Our target is a phage capsid protein from Alphaproteobacteria.

Target sequence: MSRTDYQTAVDQIGILEALAAYDPHIAGTPPLGVDTLTSDIDILCCAPDAEAFVADVQRFYGAMSGFRIWQWVSKDRPVIATFRACGWDFEIFASPLPVAEQFGWRHFEMERRLLGLGGDGFKRAILALRRQGLKTEPAFWSALGQEGDAYLGLLTLEQASDTELRAMLEAAGFGAS

Starting minibinder: SVVELAERVFKELEIDEDLVIIYFGDLHEVWINKESISSEKSKEEIEEVFKKHGLDAKAEEDGDDWVVYFRPRKRR

Predicted structure:
Amino acid sequence: MSRTDYQTAVDQIGILEALAAYDPHIAGTPPLGVDTLTSDIDILCCAPDAEAFVADVQRFYGAMSGFRIWQWVSKDRPVIATFRACGWDFEIFASPLPVAEQFGWRHFEMERRLLGLGGDGFKRAILALRRQGLKTEPAFWSALGQEGDAYLGLLTLEQASDTELRAMLEAAGFGAS
Amino acid sequence: SVVELAERVFKELEIDEDLVIIYFGDLHEVWINKESISSEKSKEEIEEVFKKHGLDAKAEEDGDDWVVYFRPRKRR
């Protein structure tokens, strides 16, 4: 049975409304158009009061199939919740940081920017690498012809101009008509 | 909060917190690699550290890990 599109799934479970107090953002690969059949719907939140957040998520979604919620005890001590709904795996990630400062959002923004500049050829290359089993950030980094830590590497590009990024894409074989 | 109490346990056991996740539920649970504890401890010793910090706990072995089910002790 095919799953509904990601936007319909988000609307049906009302997650953006339910989590409105936590500045929810849809991130990950479905909004980028580079998802695979196993991709999650990722929701990023800002939750300075992790205890309140856990209680709210449990109240709203605790009865959903496969529901789990946990917290890391180091660094920003993020809370993660997962469940299945509408044929999708949902993942909610919350930290005390504003969403704009979270690595997940910074990666998403950079990836969206690169897709916009790199066009359909670049998007197809990302999809091919994802289907080969690469995680998203390694796929972007590899498609740019880069080596090393993809997660740190993509963040270094935040300060690059569009002209610099187009040059990188062109050097890797993408862009320019 | 239950996380703050659990963190006191992890500090006393000298566990590398970078690898620690607390799963929330009717009973909370944490998986602690046996080698991450600074000295070898029995089930009862682990449970006593949780109890010392206000957490009712039951520890079970699962391969190389302790799985500790816990919750705040009720206050009256």
């Amino acid at each position: 049975m095919s799953r509904t599109d990601y936007q319909t799934a988000v609307d049906q479970i009302g997650i953006l409304e339910a989590l409105a107090a936590y500045d929810p953002h849809i991130a990950g690969t479905p909004p980028l158009g580079v998802d695979t059949l196993t991709s999650d719907i990722d929701i990023l939140c800002c939750a300075p009061d992790a205890e309140a957040f856990v209680a709210d998520v449990q109240r709203f979604y605790g009865a959903m199939s496969g529901f789990r919620i946990w917290q890391w005890v180091s660094k920003d001590r993020p809370v993660i919740a997962t469940f299945r709904a509408c044929g999708w795996d949902f993942e909610i990630f919350a930290s005390p940081l504003p969403v704009a400062e979270q690595f997940g959002w910074r990666h998403f923004e950079m990836e969206r920017r690169l897709l916009g500049l790199g066009g359909d050829g670049f998007k197809r290359a990302i999809l091919a690498l994802r289907r080969q089993g690469l995680k998203t950030e390694p796929a972007f980094w590899s498609a740019l012809g880069q080596e090393g830590d993809a997660y740190l590497g993509l963040l270094t590009l935040e300060q690059a101009s569009d002209t610099e990024l187009r040059a990188m894409l062109e050097a890797a074989g993408f862009g320019a008509s | 909060s239950v996380v703050e109490l659990a963190e006191r346990v992890f500090k006393e056991l000298e566990i590398d917190e970078d690898l620690v996740i607390i799963y929330f539920g009717d009973l909370h649970e944490v998986w602690i690699n046996k080698e991450s504890i600074s000295s070898e401890k029995s089930k009862e010793e682990i449970e006593e550290v949780f109890k010392k910090h206000g957490l009712d706990a039951k520890a079970e072995e699962d391969g190389d890990d302790w799985v500790v089910y816990f919750r705040p002790r009720k206050r009256r």

Nothing here was measured experimentally; both the structures and the binding outcomes are computational predictions.

## Design 1: E17S

The E17S variant was predicted to bind the target about as tightly as the starting binder. Glutamate, in a binder loop, had rested against target V73, whereas the shorter serine only grazed V73 and S74. That contact apparently mattered little, and the starting binder remained our working design.

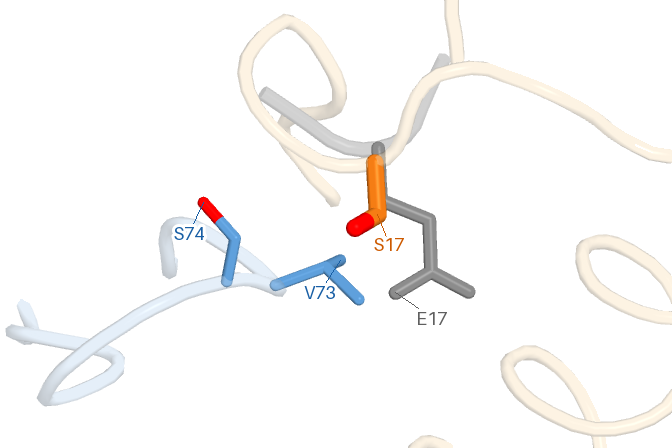
E17S beside target V73 and S74, with the old side chain gray, the new one orange and target residues blue. In every panel, a dashed line is a polar contact in that particular model; only those that persist from model to model count as bonds in the text.

## Design 2: F24M

Swapping in F24M left predicted binding about the same. On the binder's first strand, phenylalanine had touched target V54, I69, W70 and Q71. Methionine, also hydrophobic, kept the packing with V54 and Q71 and the backbone hydrogen bond to I69. Binder V3 and E7 gained contacts with target R77 and V73, respectively, perhaps compensating. The mutation was not kept.

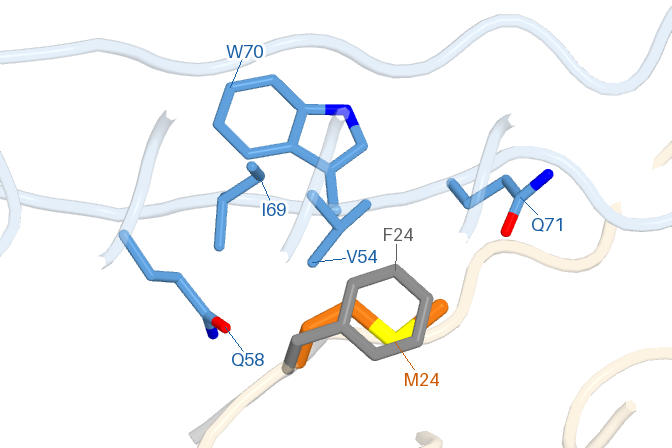
F24M with target V54, Q58, I69, W70 and Q71.

## Design 3: I21T

With I21T, the binder was expected to bind far less avidly. This strand isoleucine had lain against target W70 and W72; with threonine, the binder could not be placed reliably. A smaller, more polar side chain probably suited those tryptophans poorly, and isoleucine stayed.

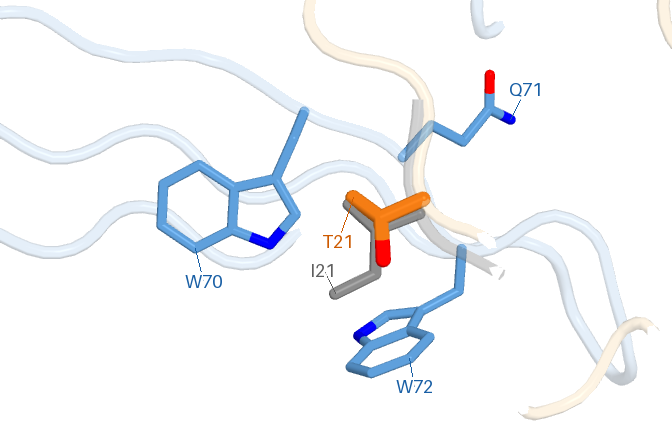
I21T with target W70, Q71 and W72.

## Design 4: V20P

The modelled complex with the V20P variant was far tighter than with the working design. Valine had touched target V73 and shared a backbone hydrogen bond with it. Proline instead met target W70 and W72, and the binder shifted.

Let's follow the strand. Binder I21 left those tryptophans and took over from I22 in bonding to the backbone of target Q71, while binder Y23 now paired with target I69. In effect, the strand had slid by one residue. The binder's first helix also gained contacts: V3 against target R77, E4 in a salt bridge with R77, and E7 against target V73.

Proline cannot donate a backbone hydrogen bond, so it may have discouraged the old pairing and favored the new one. V20P was carried forward.

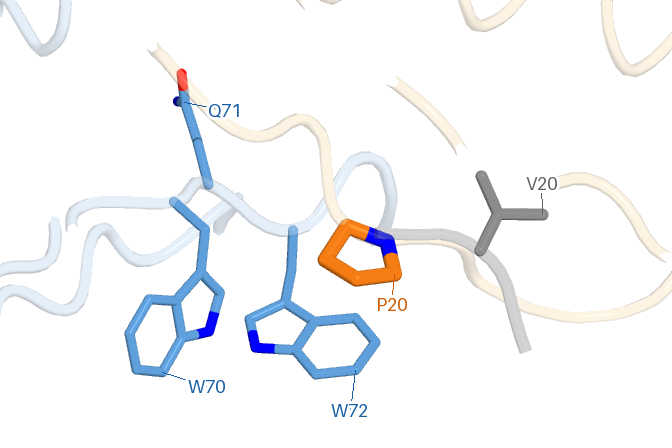
V20P with target W70, Q71 and W72, the old binder laid onto the new pose.

## Design 5: V3I

Introducing V3I gave a binder predicted to be about as good as the new working design. Either side chain reached from the first helix to target Q71, V73 and R77. The extra carbon found no new partner, and valine stayed.

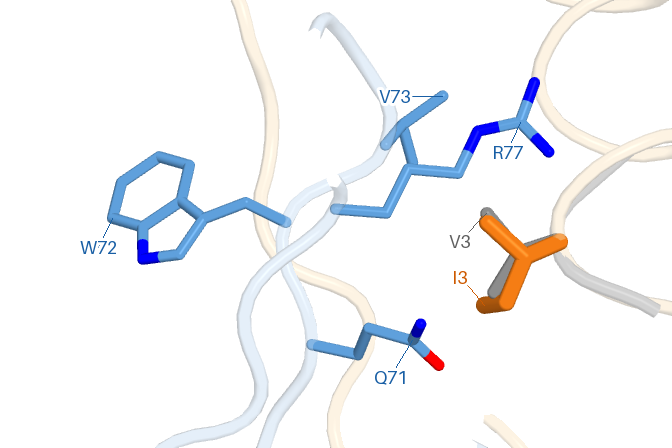
V3I with target Q71, W72, V73 and R77.

## Design 6: I21V

With I21V, the binder was expected to bind much as before. Valine preserved the backbone bond to target Q71 but no longer reached V73, and binder V3 lost touch with target R77. Both side chains favor strands, so backbone pairing may have mattered more than reach here. The working design was unchanged.

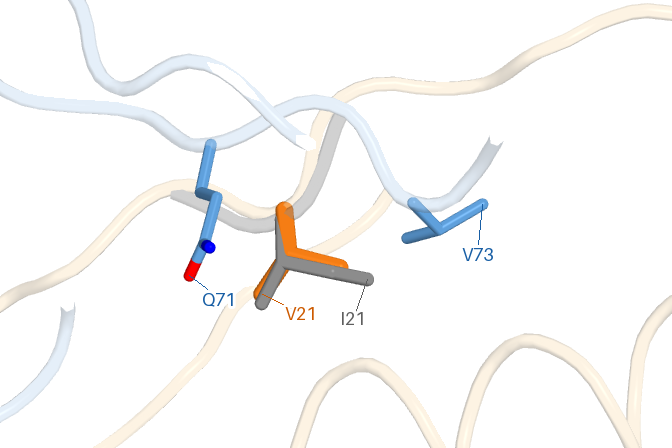
I21V with target Q71 and V73.

## Design 7: F10L

The F10L complex was computed to be about as tight as the working design's. Leucine met target V73 from the first helix, as phenylalanine had, suggesting that this hydrophobic contact needed no ring. Binder L19 gained a backbone bond to V73 without evident benefit, and F10 was retained.

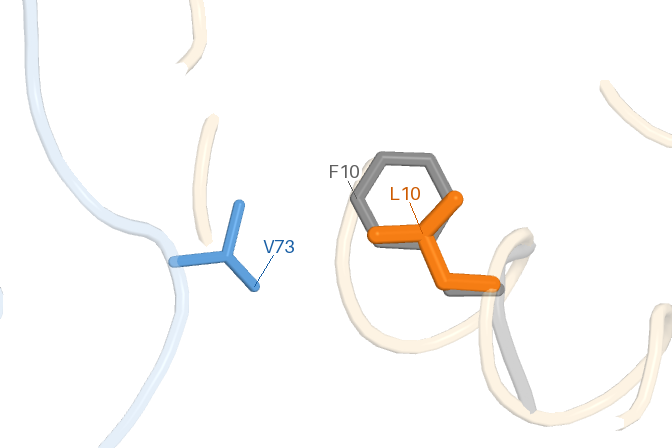
F10L with target V73.

## Design 8: Y23F

Swapping in Y23F left an equally good binder, by prediction. Removing the hydroxyl cost a hydrogen bond to target Q71, but the ring still lay against V54, I69, W70 and Q71, and the strand's backbone bond to I69 held. We can infer that the hydroxyl contributed little. Tyrosine stayed.

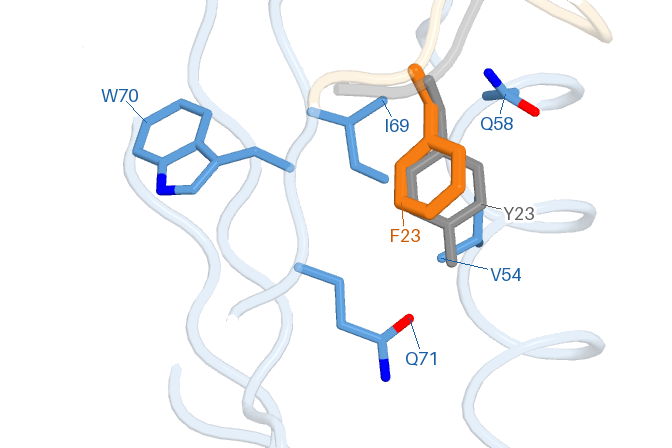
Y23F with target V54, Q58, I69, W70 and Q71.

## Design 9: E7D

With E7D, predicted binding hardly moved. Aspartate is shorter than glutamate but also negative, and from the helix it preserved both the salt bridge to target R77 and the contact with V73. It was not adopted.

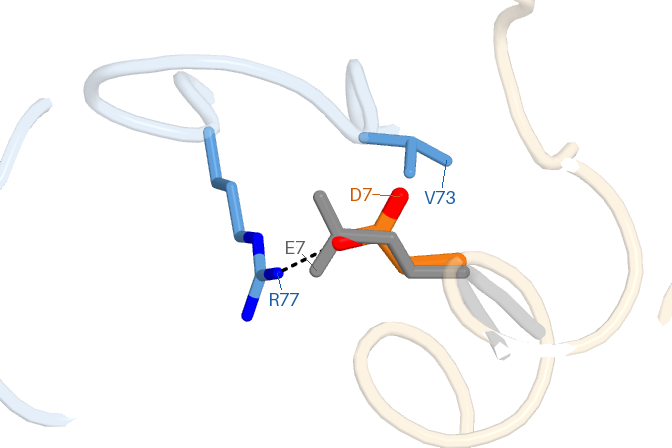
E7D with target V73 and R77.

## Design 10: D18K

The D18K variant was predicted to bind far less tightly than the working design. In the loop before the binder's strand, aspartate had nestled against target W72 and S74, hydrogen bonding to the S74 side chain and the backbones of V73 and S74. Lysine gave no trustworthy placement and was dropped. Its long, positive side chain cannot accept hydrogen bonds as aspartate does, which may explain the loss.

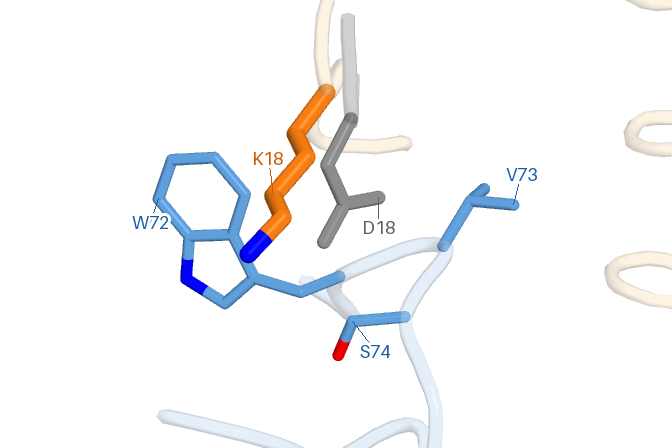
D18K with target W72, V73 and S74.

## Design 11: D18L

Introducing D18L made for a far weaker binder in the prediction, again with no dependable bound structure. Leucine is uncharged and nearer aspartate's size, so lysine's charge and length could not explain both results. More likely, this loop position needed a compact polar partner for target S74 and its neighboring backbone. Aspartate stayed.

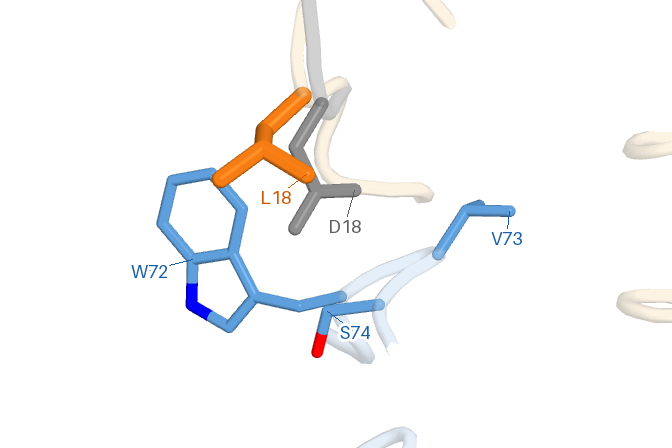
D18L with target W72, V73 and S74.

## Design 12: P20Y

With P20Y, the binder was expected to bind more avidly. Tyrosine met the same target residues as proline, W70 and W72, and its broad aromatic ring plausibly covered them better. Binder L19 also gained a backbone bond to target V73.

The gain came despite binder E4 losing its salt bridge to target R77, and binder D18 losing its bonds to the backbones of target V73 and S74. P20Y entered the working design.

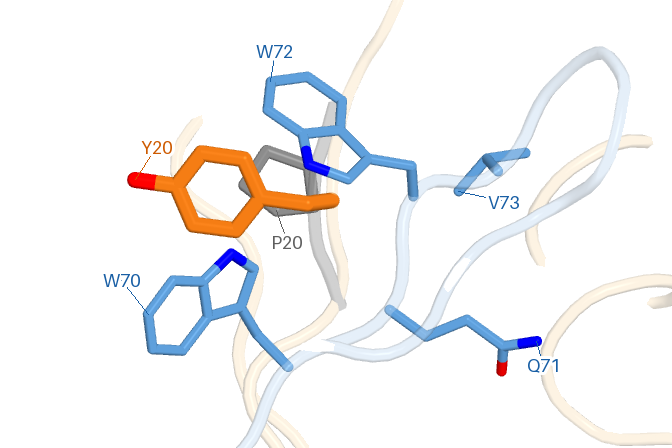
P20Y with target W70, Q71, W72 and V73.

## Design 13: E7M

The E7M complex was computed to be less tight than the updated working design's. Methionine touched target R77 but gave up the salt bridge and the contact with V73. Binder V3 also lost contact with both residues, although binder Y23 gained packing against target I69. A looser fit of the helix may have been responsible, and the mutation was discarded.

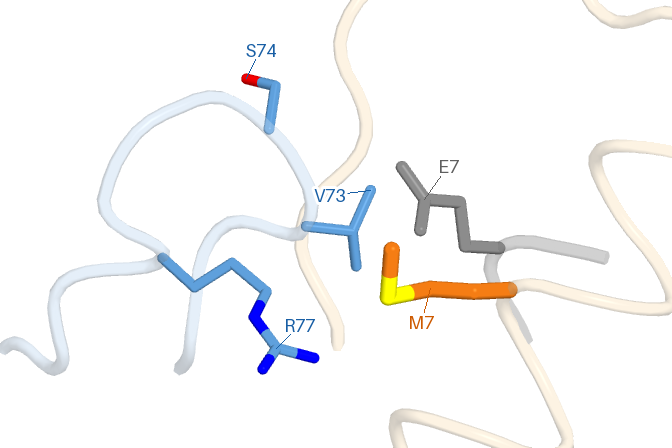
E7M with target V73, S74 and R77.

## Design 14: E7S

Swapping in E7S left predicted binding about level. Serine lost the contact with target V73 and replaced the salt bridge to R77 with a hydrogen bond. So a negative charge here seemed dispensable, though glutamate remained in the working design.

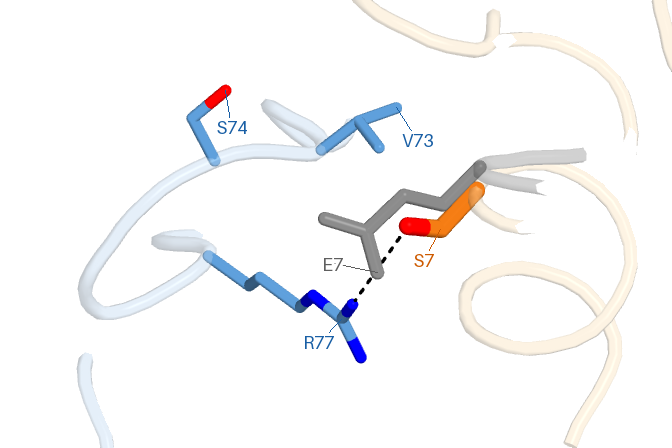
E7S with target V73, S74 and R77.

## Design 15: S1M

With S1M, the binder was expected to bind much as before. At the binder's N-terminus, serine had only brushed target E51. Methionine hydrogen bonded to E51 through its backbone, which needs no particular side chain. Binder E4 regained its salt bridge to target R77, while binder Y23 lost contact with target W70. The mutation was not kept.

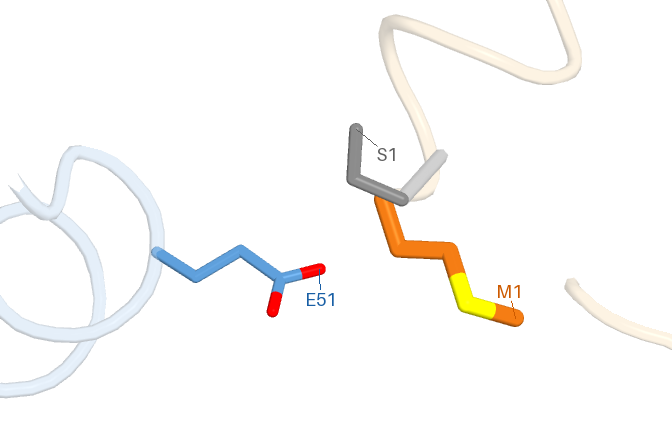
S1M with target E51.

## Design 16: E7Y

The E7Y variant was predicted to bind about as tightly as the working design and was not adopted. Tyrosine kept the contact with target V73 but lost the salt bridge to R77. Binder E4 formed one instead, and binder Y23 gained packing against target I69. Notice that every tolerated mutation at position 7 left R77 a polar partner on the helix, whereas methionine did not. That may explain the difference.

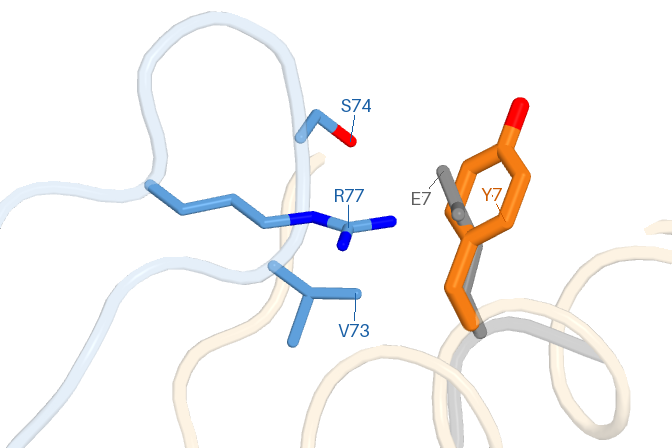
E7Y with target V73, S74 and R77.

## What this target wants

The best overall was design 12, predicted to bind far better than the start, with a confidently modelled interface. Its only net mutation was V20Y, reached through proline.

Final sequence: SVVELAERVFKELEIDEDLYIIYFGDLHEVWINKESISSEKSKEEIEEVFKKHGLDAKAEEDGDDWVVYFRPRKRR

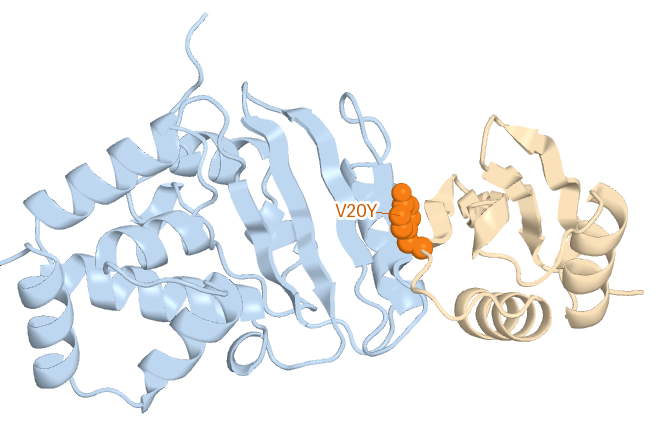
The final complex, with the target pale blue, the binder pale orange and the V20Y side chain as orange spheres.

So what should we take away? The predictions favor backbone pairing of binder L19, I21 and Y23 with target V73, Q71 and I69, respectively. They favor hydrophobic cover for target W70 and W72, best supplied here by tyrosine at binder position 20. At position 23, either tyrosine or phenylalanine served against the patch around target V54. Binder positions 3, 10 and 21, near target V73, tolerated conservative hydrophobic swaps.

They also favor aspartate at binder position 18, beside target S74, and, more tentatively, a polar partner for target R77 at binder position 7 or 4. They argue against lysine or leucine at 18, methionine at 7 and, judging from the original pose, a small polar residue facing the target's tryptophans.